Substitutions in an antibody Fv against a GatB/YqeY domain-containing protein

The target is a GatB/YqeY domain-containing protein from Coriobacteriia, its residues written without a prefix: EVTAQIKRTLKQTNETLEMSEKVGNNAERTENLREQVAVLESLLPQQVSGDELVALVEKTIAELGATSKKDMGRVMGALTAATNGNFDKPAAAKEVGSRLS

The starting Fv has heavy (H:) and light (L:) chains, each numbered sequentially: VH: EVQLQESGPSLVKPSQTLSLTCSVTGDSITSDIWSWIRKFPGNKLEYMGYISRSGTTYYHPSLKSRISITRDTSKNQYYLQLNSVTTEDTATYYCARDDFEYWGQGTSVTVSS VL: DIVLTQSPATLSVTPGDSVSLSCRASQSVYDYLHWYQQKSHESPRLLIKYANERASGIPSRFSGSGSGTDFTLSINSVETEDFGMYFCQQQFESLDTFGGGTKLEIK

Predicted starting complex, target first:
Amino acid sequence: EVTAQIKRTLKQTNETLEMSEKVGNNAERTENLREQVAVLESLLPQQVSGDELVALVEKTIAELGATSKKDMGRVMGALTAATNGNFDKPAAAKEVGSRLS
Amino acid sequence: EVQLQESGPSLVKPSQTLSLTCSVTGDSITSDIWSWIRKFPGNKLEYMGYISRSGTTYYHPSLKSRISITRDTSKNQYYLQLNSVTTEDTATYYCARDDFEYWGQGTSVTVSS
Amino acid sequence: DIVLTQSPATLSVTPGDSVSLSCRASQSVYDYLHWYQQKSHESPRLLIKYANERASGIPSRFSGSGSGTDFTLSINSVETEDFGMYFCQQQFESLDTFGGGTKLEIK
């Protein structure tokens, strides 16, 4: 519930920021909106991405003994379980695909 | 040639545990991922779960509290255990290699008083 | 869960007709979509893997196409042994899901 309120506020704040950037007549207001967005984003769970994702992919492949393209769904599913679905799925699919022949 | 064969009871009473064995020949069960699938009356297929090359398991969320998949690498067998069955668990149960090129023949299980 | 919707539910044809069966995914499964045939009292038989690769021993009259969310199984000149159920399956995410099937039956 608190998370949903934060997401709604973030959506509204981003819409206001986009309008403020588009109009371009108040740089102080635009920067304050950017700061508000950053604060709101910091209150939400971060998705697993970047180097953390790469490490998790390597660990998951090793744990499953994954070796080829046929194992893609099992690796992706284990990543889902490990992160409760909160990971950069396209980046993970690319990383897994590059490691599985 | 890889072959899989299910074995176990064809009739189980409600609230009991369904236990099935999949015997694998022509491949080592530690060299691949192995699955259980079931087909309900009305031709609906449900993926139940797998056991990985390392022995790690994954289960369908709706079954997670009742299902166990295990293996015995010395016998080249893996197993399905489904606890607290109801008539809704009546189905044909298949074991399969997880690329689904090889399936067992299927074993029909009826849950009935 | 990724939902696979197969259409039509039943397809009545005469041997020799060419047909297409549809499978639509609720979100992208890339090319991790497989097709199976299942005749009465038999185990499923893998026909097409990864959207368009025929499995070993599958006649060339079977072909698959599509990617992402929209997939098609085509049978060129249906033969009498082809009647039965056809299922699609996605294997991109942890929980494999199957479509509800299309029954191919003789007209």

All structures and binding outcomes here come from computational prediction, not from measurement.

In the first trial, the H:D99→Q, H:F100→D variant shows essentially unchanged predicted binding. H:D99 forms a salt bridge with K70, whereas the glutamine only rests against it. Next door, an aspartate replaces a phenylalanine that grazes R74, and it picks up the bridge to K70. The charge has moved one place along CDR-H3, which may be why little changes. The starting Fv remains the working design.

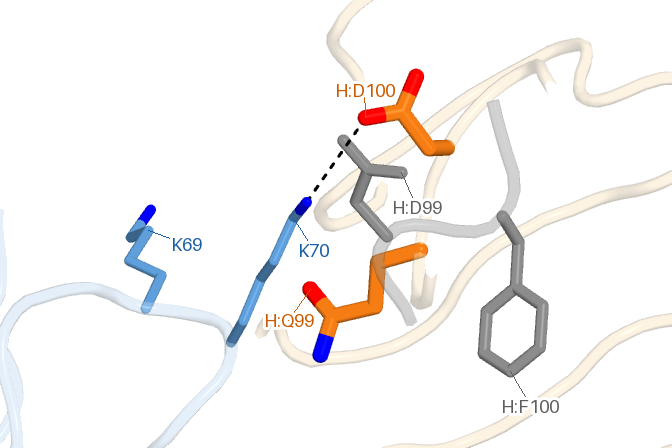
H:D99→Q and H:F100→D beside K69 and K70, with old side chains gray, new ones orange and target residues blue. The close-ups each come from a single predicted structure, whose polar contacts are dashed; some don't hold up in repeat predictions, and the text doesn't count them.

Trial 2 makes H:R53→W and L:Y32→K, and predicted binding goes down sharply. The arginine pairs with D71 and hydrogen-bonds to the G65 backbone, while the tyrosine lies against K69 and M72. The variant cannot be placed reliably, but tryptophan has no charge to offer D71, and a lysine beside K69 would probably be repelled.

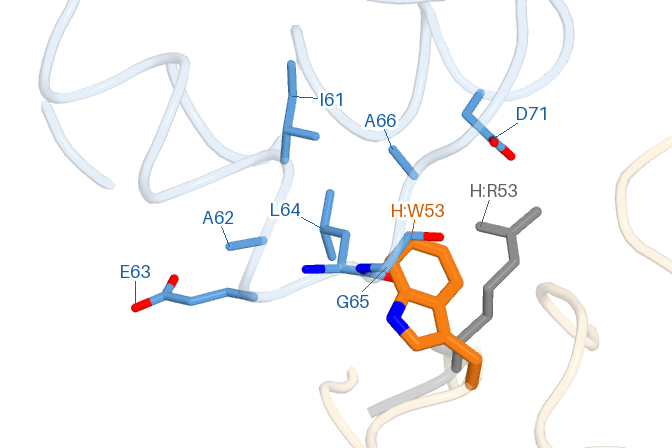
H:R53→W laid onto the working design's pose, near L64, G65 and D71.

Carrying H:R97→N, L:Y30→S and L:D96→G, the binder in trial 3 is predicted to bind less well than the working design. No dependable pose emerges. Removing H:R97 should ease repulsion with K70, but the same variant gives up the L:D96 salt bridge to R74 and a faint contact between L:Y30 and P90, perhaps losing more than it gains.

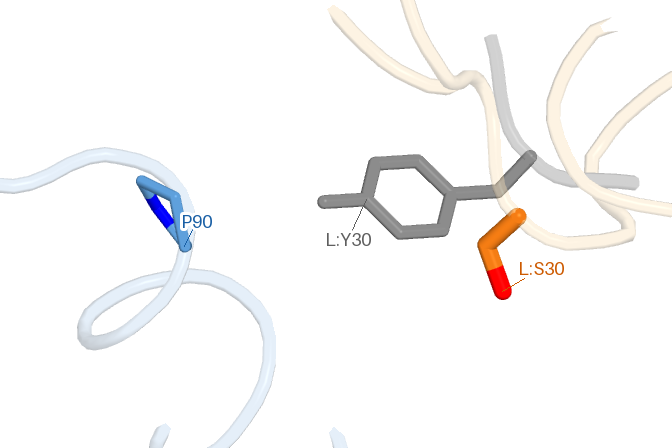
L:Y30→S near P90 of the target.

With L:Y30→D and L:F92→L installed in trial 4, the Fv is expected to be a roughly equivalent binder. The aspartate makes no lasting contact. L:F92 nestles among M72, M76, K89 and A93, whereas leucine only brushes M76 and G77. The contacts do not explain why that loss costs so little. Neither substitution is kept.

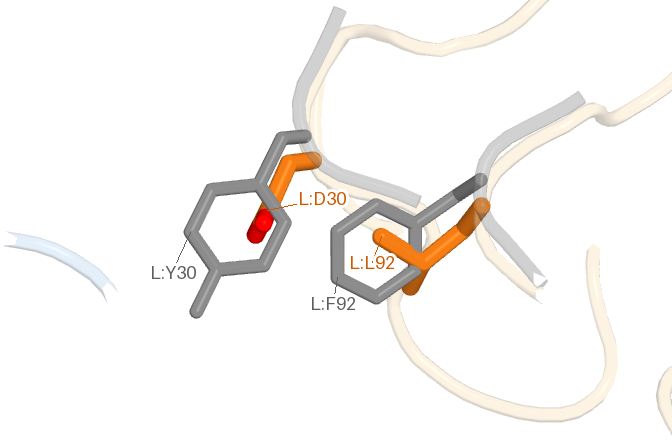
L:F92→L and L:Y30→D, with the old binder laid onto the new pose.

Trial 5 puts H:S52→I and L:Y32→Q on the binder, and computed affinity falls far below that of the working design. The serine only grazes L64, but the tyrosine gives K69 and M72 a broad, flat surface that glutamine would struggle to supply. With no trustworthy pose, crowding by the isoleucine is also possible.

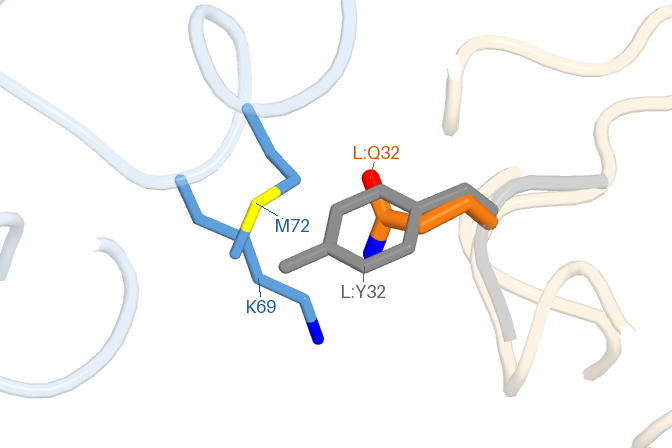
L:Y32→Q laid onto the working design's pose, beside K69 and M72.

The H:I33→G, L:Y30→D, L:Y32→F variant of trial 6 shows reduced predicted binding, and its placement is uncertain. H:I33 sits at the fringe of D71 and R74, and L:Y30 at the fringe of P90. Phenylalanine preserves the ring at L:32, so the cost could lie in the missing hydroxyl or in a CDR-H1 loosened by glycine.

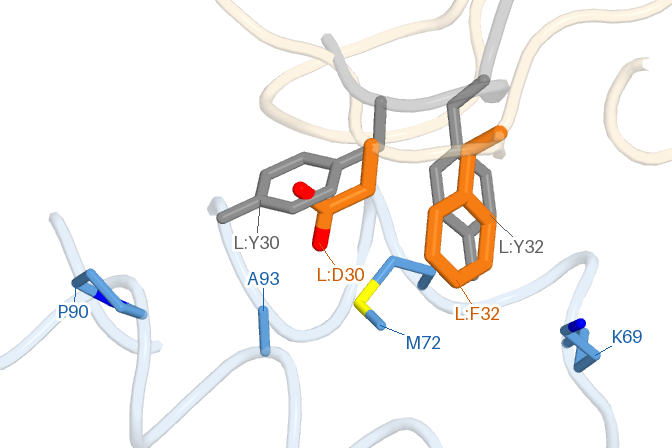
L:Y32→F and L:Y30→D with K69, M72, P90 and A93.

For H:Y50→P with L:Y32→F, in trial 7, modelled binding goes down. H:Y50 lies against R74, and proline both removes that ring and may distort the backbone. There is no reliable pose to check, and the effect cannot be separated from that of losing the L:Y32 hydroxyl.

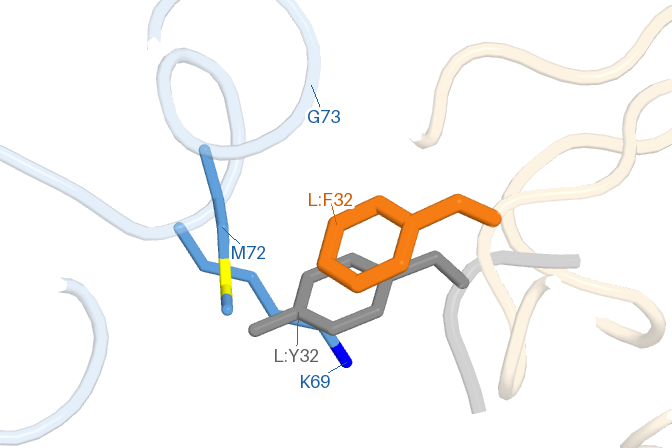
L:Y32→F beside K69, M72 and G73.

Carrying L:Y32→V and L:S94→E in trial 8, the Fv is impaired in predicted binding and finds no convincing pose. Valine is probably too short to cover K69 and M72 as tyrosine does. L:S94 makes a backbone hydrogen bond with R74 and sits against G77, a close approach to the helix that may suit a carboxylate poorly.

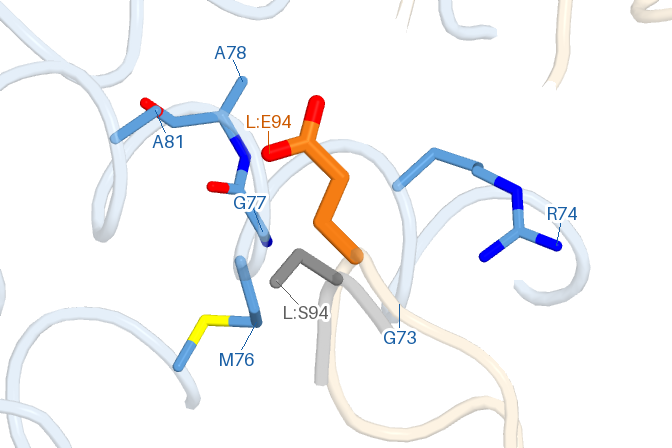
L:S94→E laid onto the working design's pose, near G73, R74 and G77.

With H:R53→D and L:Q91→W in place, trial 9 is expected to give a much inferior binder. Its pose is unresolved, but the charge reversal would turn a salt bridge with D71 into a meeting of two acids. L:Q91 shares a main-chain hydrogen bond with G73, and a bulky indole might push those backbones apart.

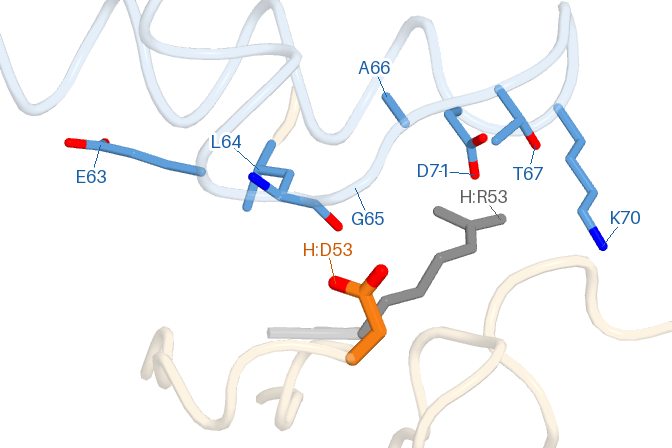
H:R53→D laid onto the working design's pose, near G65, K70 and D71.

Trial 10 combines H:S52→F, H:S54→R and H:D98→W; predicted affinity is greatly decreased. The serines only skim L64 and E63, respectively, whereas H:D98 forms a salt bridge with R74. The variant has no well-defined pose, plausibly because it loses that acid while forcing large side chains into small spaces.

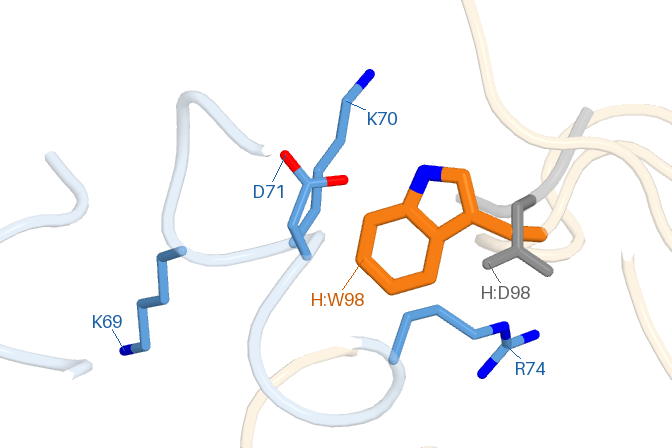
H:D98→W with K69, K70, D71 and R74.

In trial 11, the H:Y50→G, H:S54→K, L:Y32→V variant shows greatly reduced predicted binding and cannot be positioned with confidence. It strips away the ring against R74 as well as the ring against K69 and M72. Any attraction between the new lysine and E63 seems too little to compensate.

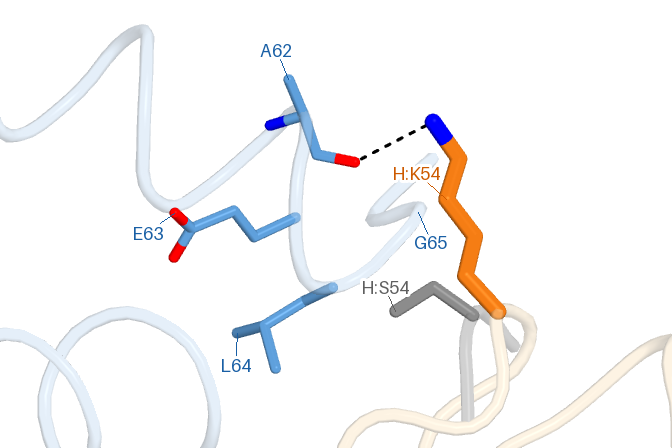
H:S54→K near A62, E63, L64 and G65.

Trial 12 makes H:I33→N and H:S52→D, and predicted binding goes up. Asparagine, like isoleucine, only grazes D71 and R74, and the aspartate has no stable partner where serine skims L64. Elsewhere L:Q27 gains a hydrogen bond to K89 and H:D98 comes near the like-charged D71, while R74 loses its links to H:Y47 and L:D96. Polar side chains may suit this charged patch, but the contacts offer no clear explanation. This variant becomes the working design.

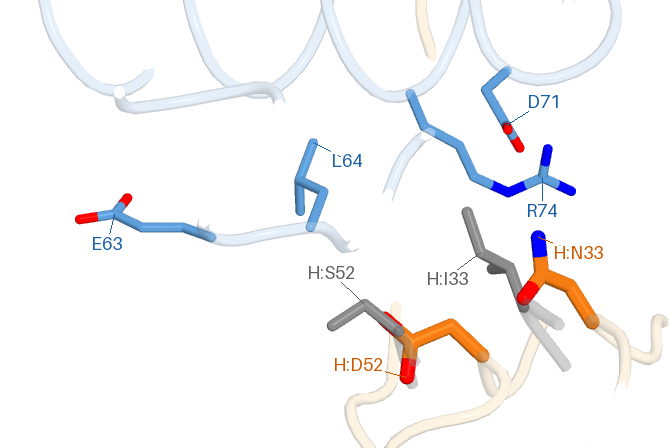
H:I33→N and H:S52→D with E63, L64, D71 and R74.

Carrying H:D32→Q and L:Q91→D, the binder in trial 13 is severely impaired in computed binding relative to the new working design. Glutamine cannot sustain the H:D32 salt bridge to K70, and an acid at L:91 may disturb the loop that runs alongside G73. Both are inferences, since no credible pose is available.

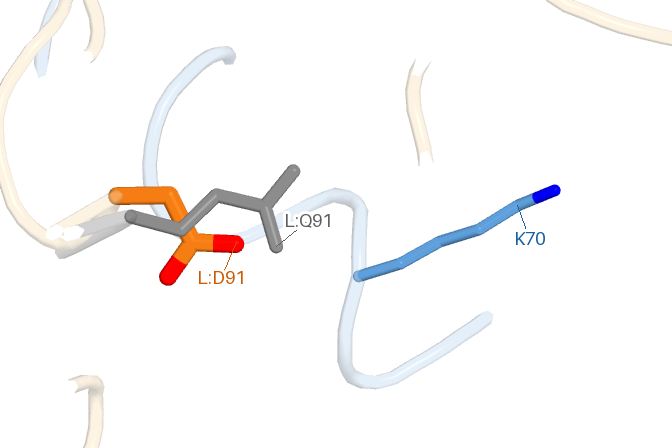
L:Q91→D laid onto the working design's pose, near K70.

With H:Y50→W, H:R53→N and H:D98→G installed in trial 14, the Fv is predicted to be an inferior binder. Tryptophan still lies against R74 but lacks the hydrogen bond that tyrosine makes to it in the working design. Asparagine and glycine both lose touch with the target. That relieves H:R53 of its closeness to K70 and H:D98 of its closeness to D71, but sacrifices the salt bridge H:D98 now makes with K70. The lost bonds seem to outweigh the relief.

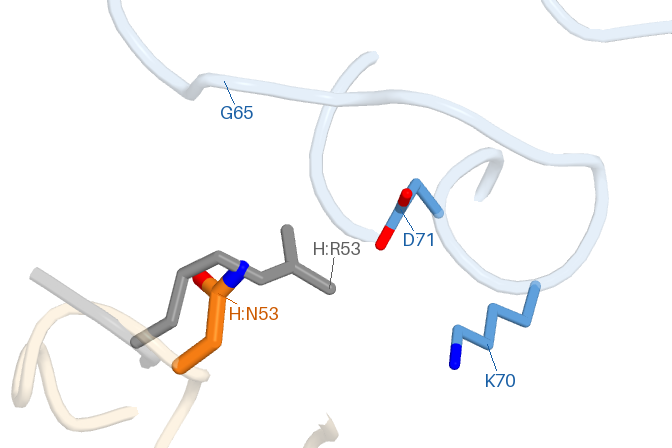
H:R53→N near G65, K70 and D71.

Trial 15 puts L:D31→E and L:S94→Q on the binder, and modelled affinity increases over the working design. Glutamate retains the salt bridge with K69. Glutamine keeps the main-chain hydrogen bond that serine now makes with G73 and adds packing against G77. Glycines leave a helix surface exposed, and a longer neutral side chain can plausibly cover it, although either substitution could account for the gain. Both are carried forward.

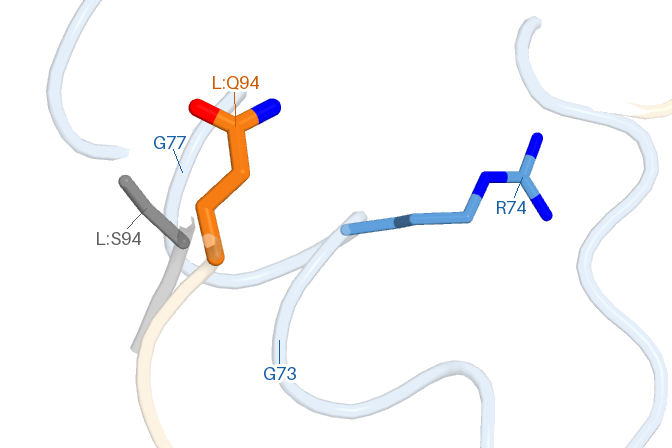
L:S94→Q beside G73, R74 and G77.

The L:Y30→D, L:Y32→F variant of trial 16 shows much weaker predicted binding. L:Y30 now rests on A93, which aspartate scarcely reaches, while phenylalanine keeps the packing against K69 and M72. Elsewhere a hydrogen bond from H:N33 to D71 disappears, and one forms between the L:Q91 and G73 backbones. L:Y30→D is tolerated in trial 4, which casts suspicion on the lost L:Y32 hydroxyl, but L:Y30 has more packing to lose here.

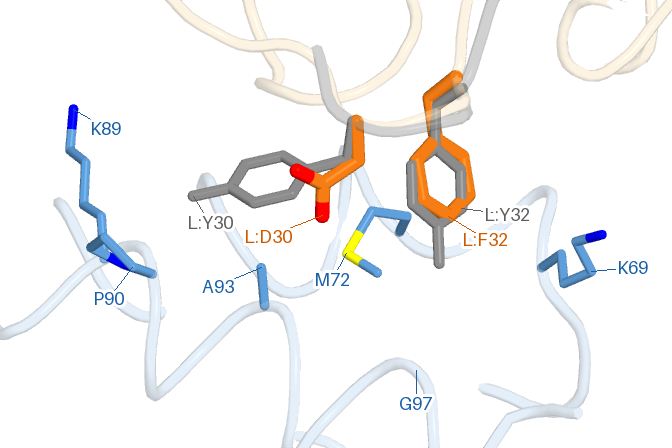
L:Y32→F and L:Y30→D with K69, M72, P90 and A93.

Carrying H:T56→S, H:E101→D and L:N52→D, the binder in trial 17 is improved in predicted binding. None of these positions holds a steady contact with the target before or after, so the effect looks indirect. H:D99 gains packing against K70, and L:Q94 against G73. Small loop adjustments or extra negative charge facing a basic surface might contribute. All three substitutions enter the working design.

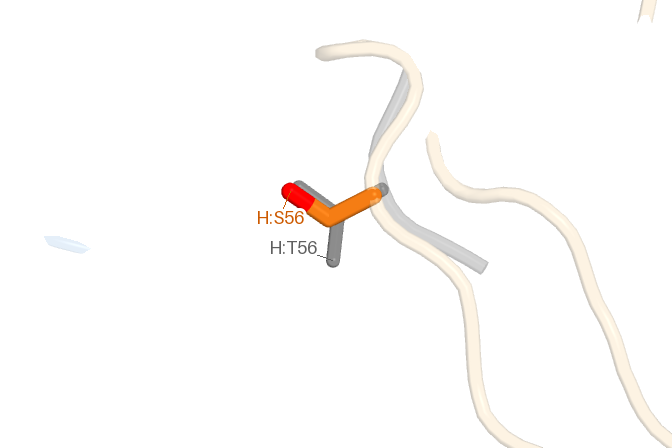
H:T56→S, with no target residue close enough to be drawn.

With H:R53→Y and L:Q94→E installed in trial 18, the Fv is expected to be a far poorer binder. The arginine, again paired with D71 in the working design, gives way to a tyrosine that hydrogen-bonds to the L64 backbone. Glutamate stays against G77 but loses the hydrogen bond and packing with G73. The salt bridge that H:D52 has by now formed with R74 also goes, as does that between L:E31 and K69, suggesting a disturbance across the interface. Neither substitution is kept.

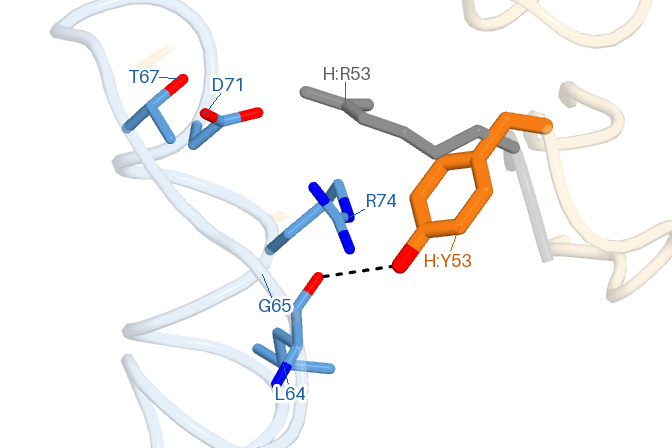
H:R53→Y near L64, G65, D71 and R74.

The best design overall is the one from trial 17, carrying H:I33→N, H:S52→D, H:T56→S, H:E101→D, L:D31→E, L:N52→D and L:S94→Q. It is predicted to bind far better than the starting Fv, though its interface is modelled with only moderate confidence.

Its sequence is: VH: EVQLQESGPSLVKPSQTLSLTCSVTGDSITSDNWSWIRKFPGNKLEYMGYIDRSGSTYYHPSLKSRISITRDTSKNQYYLQLNSVTTEDTATYYCARDDFDYWGQGTSVTVSS VL: DIVLTQSPATLSVTPGDSVSLSCRASQSVYEYLHWYQQKSHESPRLLIKYADERASGIPSRFSGSGSGTDFTLSINSVETEDFGMYFCQQQFEQLDTFGGGTKLEIK

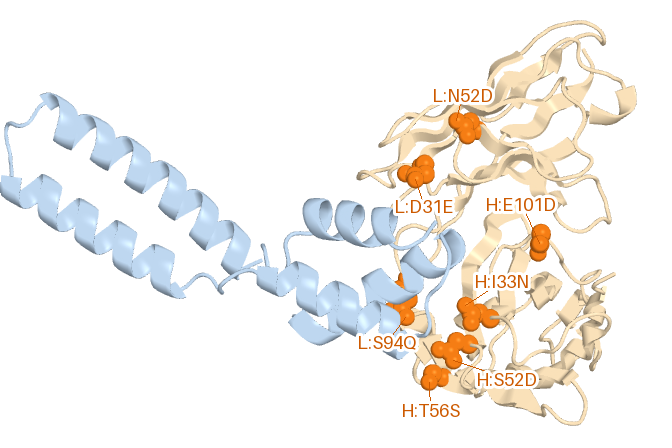
The whole final complex, with the target pale blue, the binder pale orange and side chains that differ from the start as orange spheres.

What the predictions favor against this target is a set of acids around its basic helical surface. In the final model, L:E31 and L:E53 pair with K69, H:D32 with K70, H:D52 with R74 and L:E93 with K89, while H:D99 lies against K70. The acidic D71 calls for the opposite charge, supplied by H:R53, and every variant that replaces this arginine fares worse.

Between the charges, the predictions favor aromatic rings: H:Y50 against R74, L:Y50 against K69, L:Y32 against K69 and M72, and L:Y30 against A93. L:F92 covers the patch around M72 and M76, although a variant with leucine there holds its own. Over G73 and G77, the preference at L:94 is for a neutral residue such as glutamine that packs closely and keeps the main-chain hydrogen bond.

The changes to avoid are replacing L:Y32, even with phenylalanine, replacing H:Y50 or L:Q91, putting glutamate at L:94 or a large hydrophobic residue at H:52, and removing an acid that faces K70 or R74 without supplying another nearby. Because every trial changes several residues together, these preferences are inferred from combinations, and none is established for a single substitution.